The starting design is a 63-residue helical minibinder that sits against a loop-rich patch of its target, a cupin. The structures and binding effects described here all come from computational prediction, not from experiments.

Target sequence: MDFPFLEEKVGNRLFLREFRENVDSDELIWHQDREDRIVTVVEANGWKLQMDNELPVLLKEGSVYSIPAYVYHRVIKGFGRLLVQVEKKT

Starting design: MKDPKEVFEKYKKEFEELVKNGVKLTHGMQYAALHPELSNEEADEIVEDIVEFREEVNKKYLQ

In silico complex, binder last:
């Protein structure tokens, strides 16, 4: 399965990640990662993050979200693209 | 034409075995396990069944 986003490394542990406006929502699956991540929202209009067992929260431009390792989560498609900076921590 | 409830029924034994072995079922875990057979939208059609089953088995087998 191809990833539903394009990604560019912009630093040692920093990545710029783009979910295109035309991404297929079926590709935005529930998943977990093996390392903690700090997500900073660069561009978002109506996109949401849903952590396991929680209600979705609206992603706000400039806000920072922490996603612990091994916690299931997903993004929910909004309008336009979603552009985030991801810092992968140990 | 697939019936999401019939698909979900096939996974209940697997979910129950996980909980019997000490794994607490969670919302994302169930949806991830049902994919790709059920999309998020298809699973949402039966979300009440998914939640009810999870709560029942977690309560029954976890101490």
């Amino acid at each position: 399965m191809d990833f539903p986003f394009l990604e560019e490394k912009v630093g040692n542990r920093l990545f710029l990640r783009e979910f295109r406006e035309n991404v297929d929502s079926d590709e935005l699956i529930w998943h977990q990662d093996r390392e903690d991540r700090i997500v900073t929202v660069v561009e978002a209009n109506g996109w949401k993050l849903q952590m396991d067992n929680e209600l979705p929260v609206l992603l706000k431009e400039g806000s920072v979200y922490s996603i612990p390792a091994y916690v299931y989560h997903r993004v929910i498609k909004g309008f336009g693209r979603l552009l985030v900076q991801v810092e992968k921590k140990t | 034409m697939k019936d999401p409830k019939e698909v979900f029924e096939k996974y209940k034994k697997e979910f129950e075995e996980l909980v019997k072995n000490g794994v607490k079922l969670t919302h994302g875990m169930q949806y991830a396990a049902l994919h790709p057979e059920l999309s998020n939208e298809e699973a949402d059609e039966i979300v009440e069944d998914i939640v009810e089953f999870r709560e029942e088995v977690n309560k029954k087998y976890l101490q």

The binder's second helix and the loop before it supply most of the interface. Thr26 and the backbones of His27 and Gly28 hydrogen-bond to target Asp52, while the following turns rest on target Ile29, Trp30 and Tyr72. In the third helix, Asn40 bonds to the backbone of target Leu28, and Glu41 lies near the like-charged target Asp26. Every substitution below is in the binder, and each variant is built from and compared with the running best, initially this design.

## Variant 1

M29L, H35M and S39Y replace a methionine resting on target Tyr72, a histidine against target Ile29 and a loop serine grazing target Asp26. Predicted affinity falls. Leu29 keeps its contact and Tyr39 lies against target Asp26, but Met35 only brushes target Ile29, which may explain the loss.

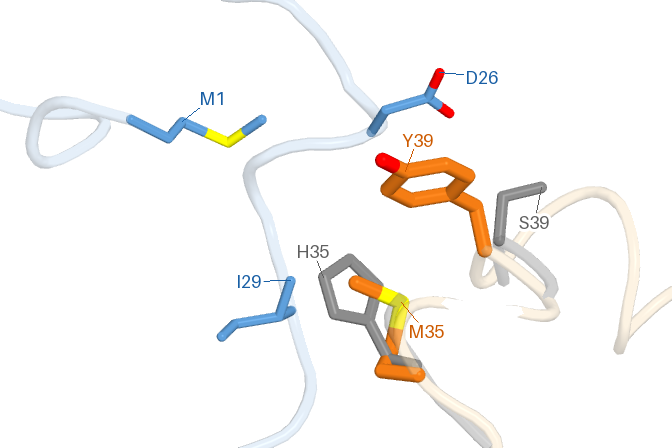
H35M and S39Y near target Ile29 and Asp26, with old side chains gray, new ones orange and target residues blue. Only one of the repeated predictions is pictured each time, with dashes for its possible hydrogen bonds; a bond that most other predictions lack is treated as absent in the text.

## Variant 2

H27Y, G28N and Y31F alter both residues whose backbones bond to target Asp52, plus the tyrosine on target Trp30. Predicted binding is far weaker, and no reliable placement emerges. Larger side chains at 27 and 28 may obstruct the backbone's approach.

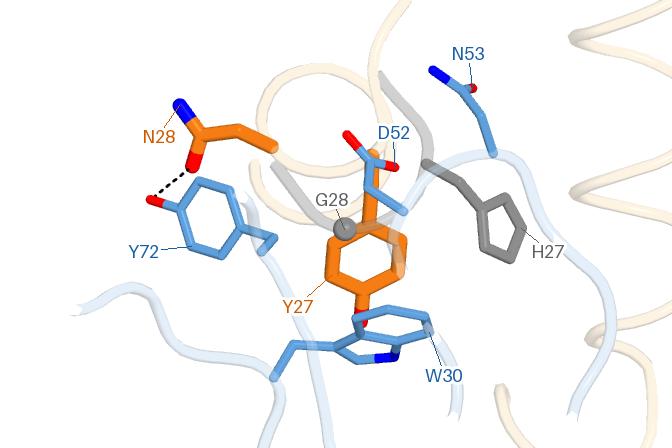
H27Y and G28N near target Trp30, Asp52 and Asn53.

## Variant 3

M29L, Y31V and A32P change the second-helix residues covering target Trp30 and Tyr72. Predicted affinity falls sharply, leaving the binder's position uncertain. Valine offers less surface than tyrosine, and proline disrupts helices, so either could be responsible.

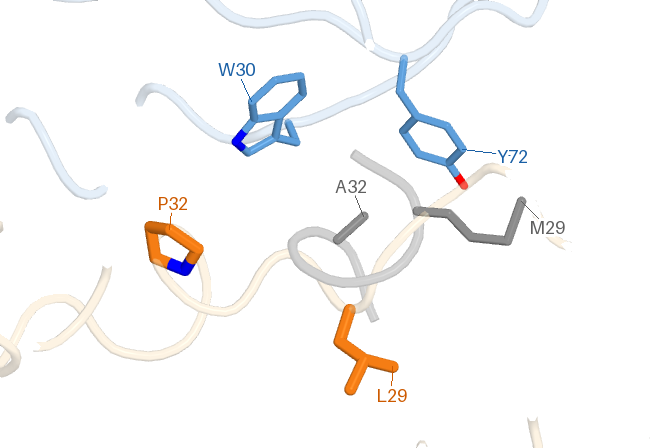
A32P and M29L, overlaid on the earlier pose, near target Trp30 and Tyr72.

## Variant 4

T26I, M29Q and Y31H replace the binder's contacts with target Asp52, Tyr72 and Trp30, respectively. The variant is predicted to bind much more weakly, without a dependable pose. Isoleucine lacks threonine's hydrogen-bonding hydroxyl, and the other replacements are more polar, possibly suiting the aromatic patch less well.

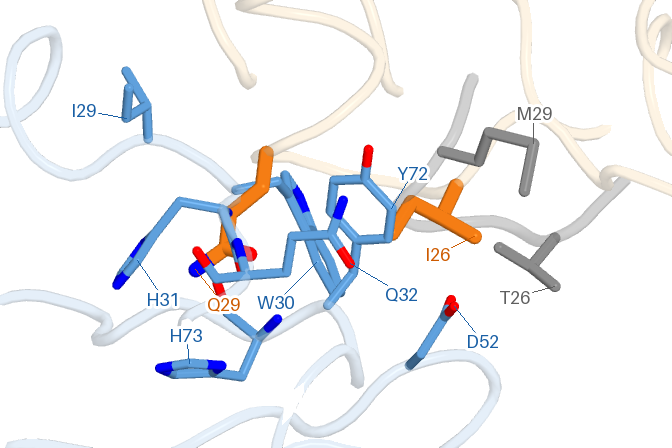
T26I and M29Q, overlaid on the earlier pose, near target Asp52 and Tyr72.

## Variant 5

G28A, Y31V and A32G enlarge the glycine beside target Asp52 and shrink two residues lying on target Trp30. Predicted binding is greatly reduced, and the docking is unresolved. Crowding, lost packing and a more flexible helix are all plausible causes.

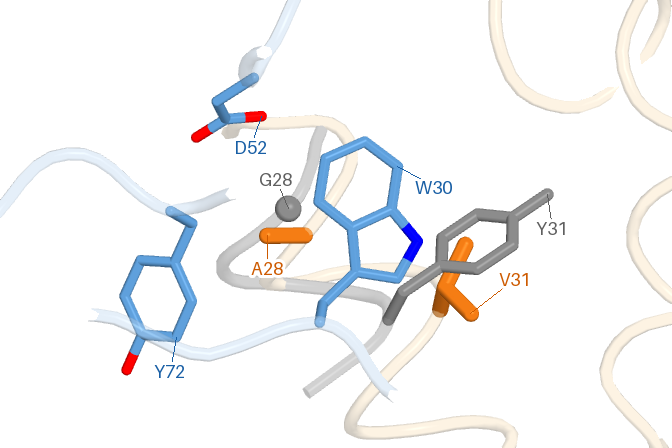
G28A and Y31V near target Asp52 and Trp30.

## Variant 6

Y31F, S39I and N40I strip polar groups from residues touching target Trp30, Asp26 and Leu28, respectively. Predicted affinity falls steeply, with no trustworthy arrangement of the pair. Ile40's side chain cannot hydrogen-bond to the target's backbone, though its effect is not isolated.

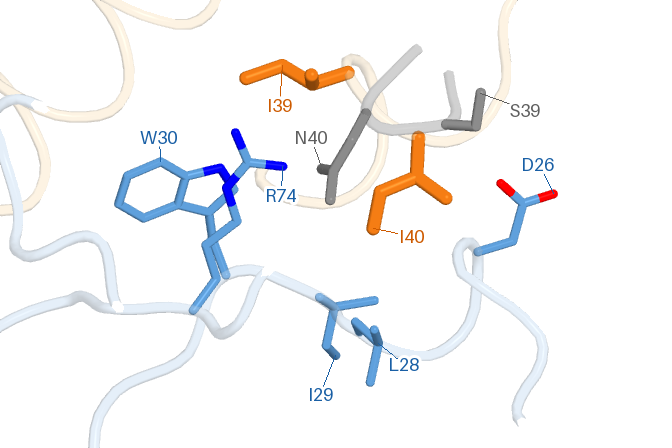
N40I and S39I, overlaid on the earlier pose, near target Asp26 and Leu28.

## Variant 7

G28A alone adds a methyl group where the binder's backbone bonds to target Asp52. Predicted binding is much weaker, and the complex becomes uncertain. This close approach probably leaves no room for a side chain, which could by itself account for variants 2 and 5.

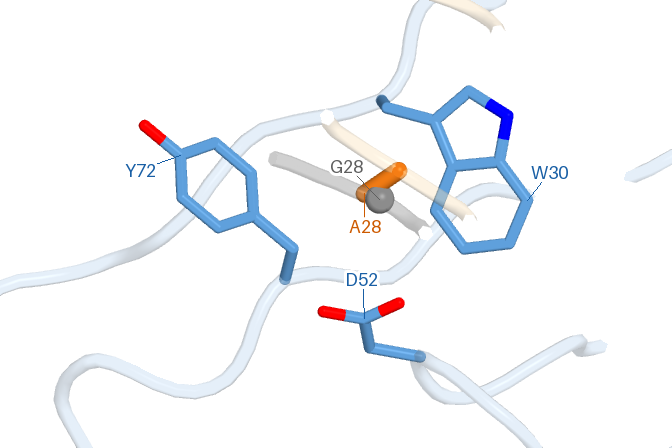
G28A near target Trp30, Asp52 and Tyr72.

## Variant 8

H35Y, S39N and N40S change the residues meeting target Ile29, Asp26 and Leu28, respectively. Predicted binding is reduced. Tyr35 still rests on target Ile29 and Asn39 gains a hydrogen bond to target Asp26, but Ser40 merely skims the surface. Serine appears too short to preserve the bond to target Leu28.

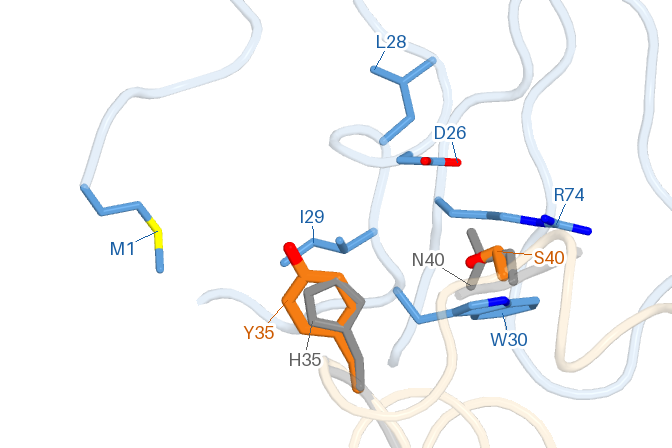
N40S and H35Y near target Leu28, Ile29 and Trp30.

## Variant 9

H27D, H35Q and N40Q replace the histidines against target Trp30 and Ile29 and the asparagine bonded to target Leu28. Predicted affinity rises, and this becomes the running best.

Asp27 keeps the backbone bonds to target Asp52 and Asn53 and now leans on the latter. Gln35 lies against target Ile29 and Trp30 and bonds to Trp30's backbone. Gln40 bonds to target Arg74 and, through a backbone hydrogen bond, to target Asp26. Elsewhere in the binder, Asp44 forms a salt bridge with target Arg74, Arg54 meets target Asn53, and Glu41 no longer sits near target Asp26. Glutamine's reach and amide group probably suit this polar surface, though no single substitution can take the credit.

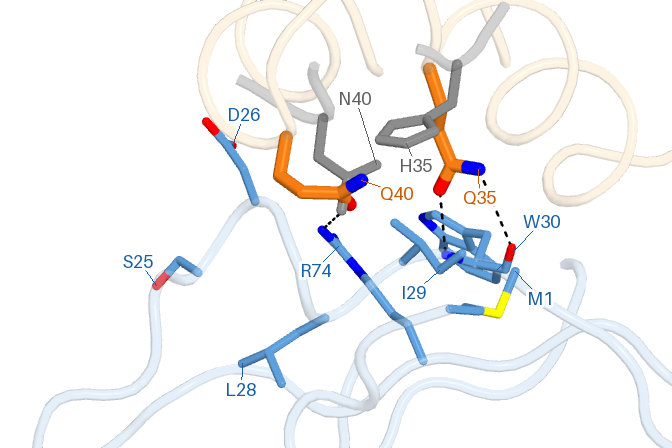
N40Q and H35Q near target Asp26, Ile29, Trp30 and Arg74.

## Variant 10

D27N, G28P and Q40L alter the residues bonded to target Asp52 and the glutamine bonded to target Arg74. Predicted binding is far weaker, with no credible docking. Proline lacks a backbone NH and replaces the sensitive glycine, while leucine's side chain cannot hydrogen-bond.

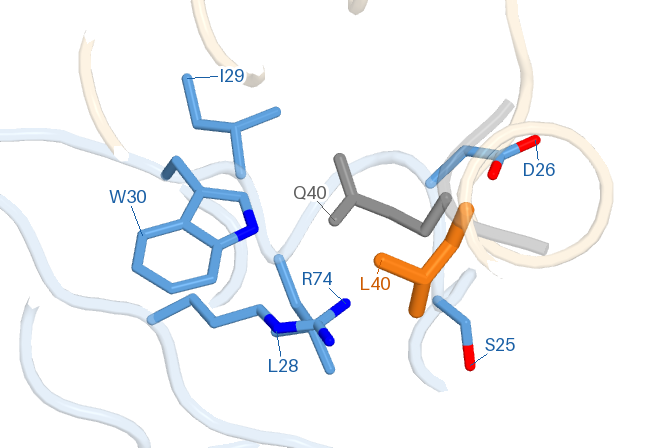
Q40L, overlaid on the earlier pose, near target Asp26 and Arg74.

## Variant 11

K13E in the first helix, with E41Y and V47Q in the third, changes residues that have no lasting target contact. Predicted binding is improved, and all three are carried forward. Gln47 just reaches target Leu55, while Glu13 and Tyr41 make no consistent contact. These contacts do not explain the gain.

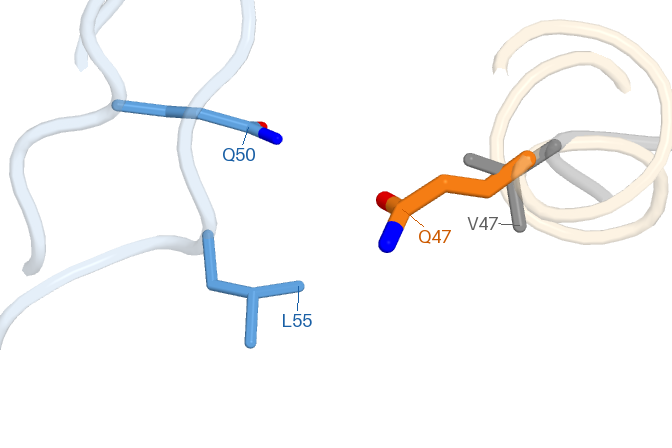
V47Q near target Gln50 and Leu55.

## Variant 12

A43L enlarges a third-helix residue that does not regularly touch the target. The variant is predicted to bind more tightly and becomes the running best. Leu43 makes no persistent contact either, but binder Gln47 now hydrogen-bonds to target Gln50. The leucine may act indirectly, by adjusting how the helix sits.

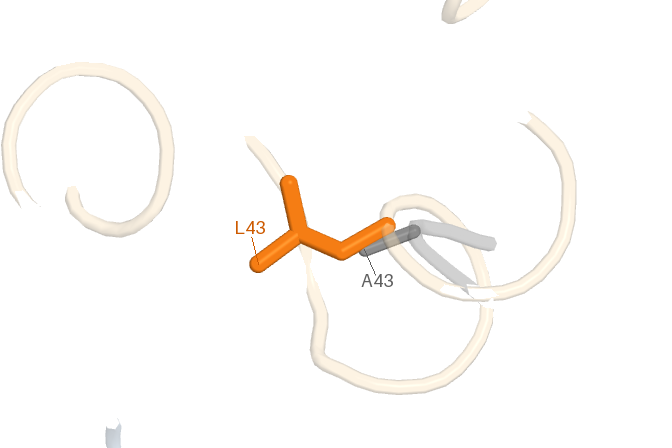
A43L, with no target residue close enough to draw.

## Variant 13

A32Q, Q35F and Q40N replace the alanine on target Tyr72 and the glutamines bonded to target Trp30 and Arg74. Predicted affinity falls markedly, and the pose cannot be trusted. Gln32 may crowd the target's ring, Phe35 has no side-chain hydrogen bond to offer, and Asn40 has less reach.

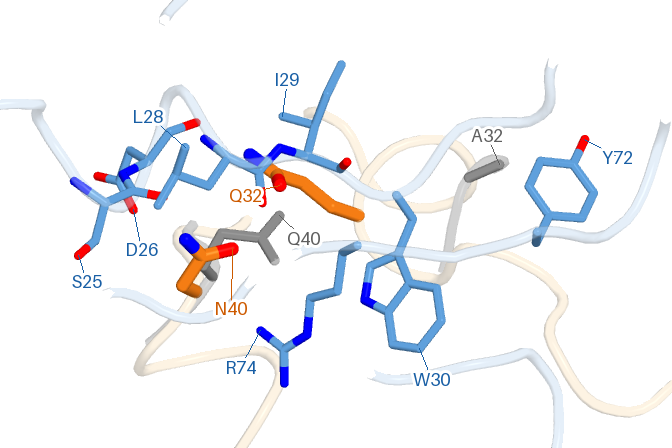
Q40N and A32Q, overlaid on the earlier pose, near target Arg74 and Tyr72.

## Variant 14

D49Y replaces a third-helix aspartate without a stable target contact. Predicted binding is essentially unchanged, so the running best stands. Tyr49 also stays clear of the target, and a new hydrogen bond from binder Arg54 to target Asn53 brings no evident benefit.

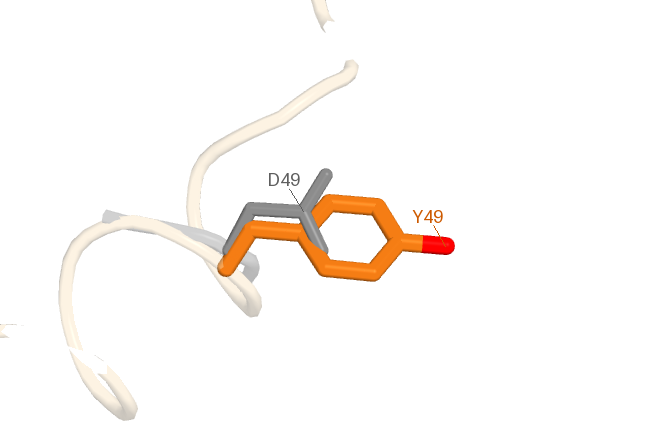
D49Y, with no target residue near enough to show.

## Variant 15

Q40D puts a shorter, charged side chain in place of the glutamine touching target Asp26 and Arg74. Predicted binding is weaker. Asp40 forms a salt bridge with target Arg74, and binder Arg54 bonds to target Asn53. However, binder Asp44 loses its own bridge to that arginine, and binder Gln47 lets go of target Gln50. The two aspartates probably compete for one partner, so a new salt bridge need not be a net gain.

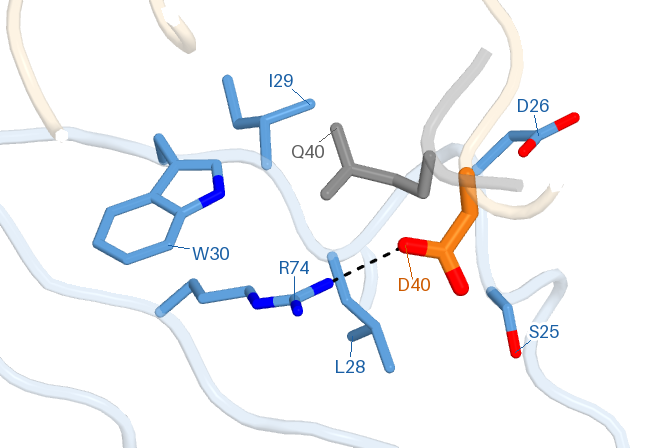
Q40D near target Asp26 and Arg74.

## Variant 16

D27L, Q35R and Q40N change the residues bonded to target Asn53, Trp30 and Arg74, respectively. The variant is predicted to bind far more weakly and finds no convincing placement. As in variant 13, losing both glutamines may undo the polar network.

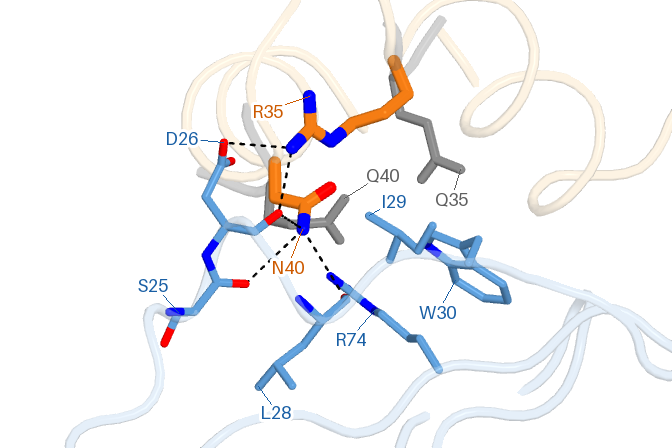
Q40N and Q35R near target Ile29, Trp30 and Arg74.

## Variant 17

Y31W, Q35M and R54K replace two residues on target Trp30 and the arginine against target Asn53. Predicted binding is sharply reduced, and the binder's location is in doubt. Tryptophan may be too bulky, methionine lacks glutamine's amide, and lysine lacks arginine's flat end, but their effects cannot be separated.

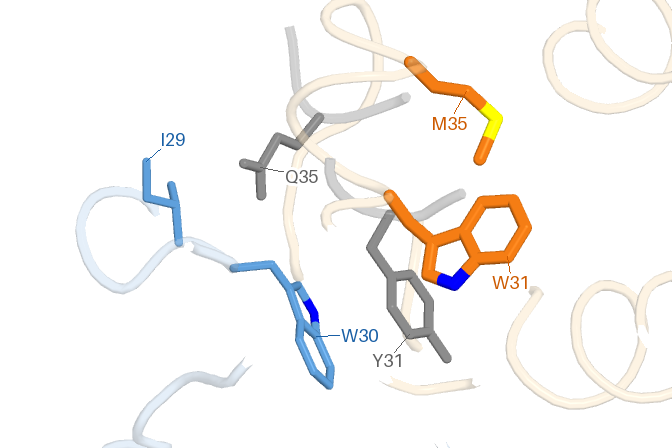
Q35M and Y31W, overlaid on the earlier pose, near target Ile29 and Trp30.

## Variant 18

R54L alone shortens and neutralizes the third-helix residue lying against target Asn53. Predicted affinity falls a long way. Leu54 makes no lasting target contact, and binder Asp27 loses its backbone bond to target Asp52. The arginine probably helps hold that neighboring part of the interface in place.

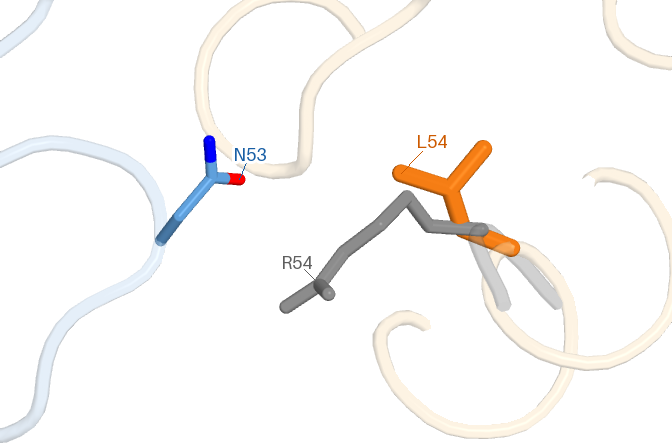
R54L near target Asn53.

## The resulting design

The best design overall is variant 12, which carries K13E, H27D, H35Q, N40Q, E41Y, A43L and V47Q. It is predicted to bind far more tightly than the start, with a confidently modelled interface.

Final design: MKDPKEVFEKYKEEFEELVKNGVKLTDGMQYAALQPELSQYELDEIQEDIVEFREEVNKKYLQ

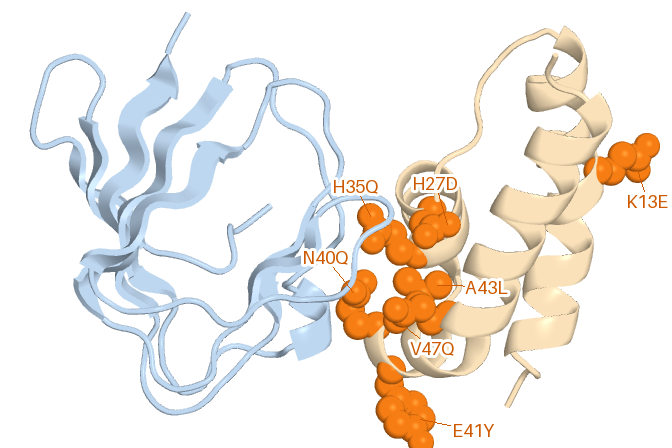
The final complex, with the target pale blue, the binder pale orange and side chains that differ from the start as orange spheres.

## What this target wants

The predictions favor a binder whose backbone comes close to target Asp52 and Asn53, with Thr26 providing a hydrogen bond, Asp27 beside it and glycine at 28. The long side chain of binder Arg54 appears to support this region. Over target Trp30 and Tyr72, they favor keeping the binder's flexible Met29, aromatic Tyr31 and small Ala32, although these were only ever changed alongside other residues.

Further along, they favor neutral amides with reach: binder Gln35 for the backbone of target Trp30, Gln40 for target Asp26 and Arg74, and Gln47 for target Gln50. Binder Asp44 supplies the charge partner for target Arg74, and Leu43 helps without a direct contact. The clearest changes to avoid are a side chain at binder position 28, a competing aspartate at 40 and a leucine at 54.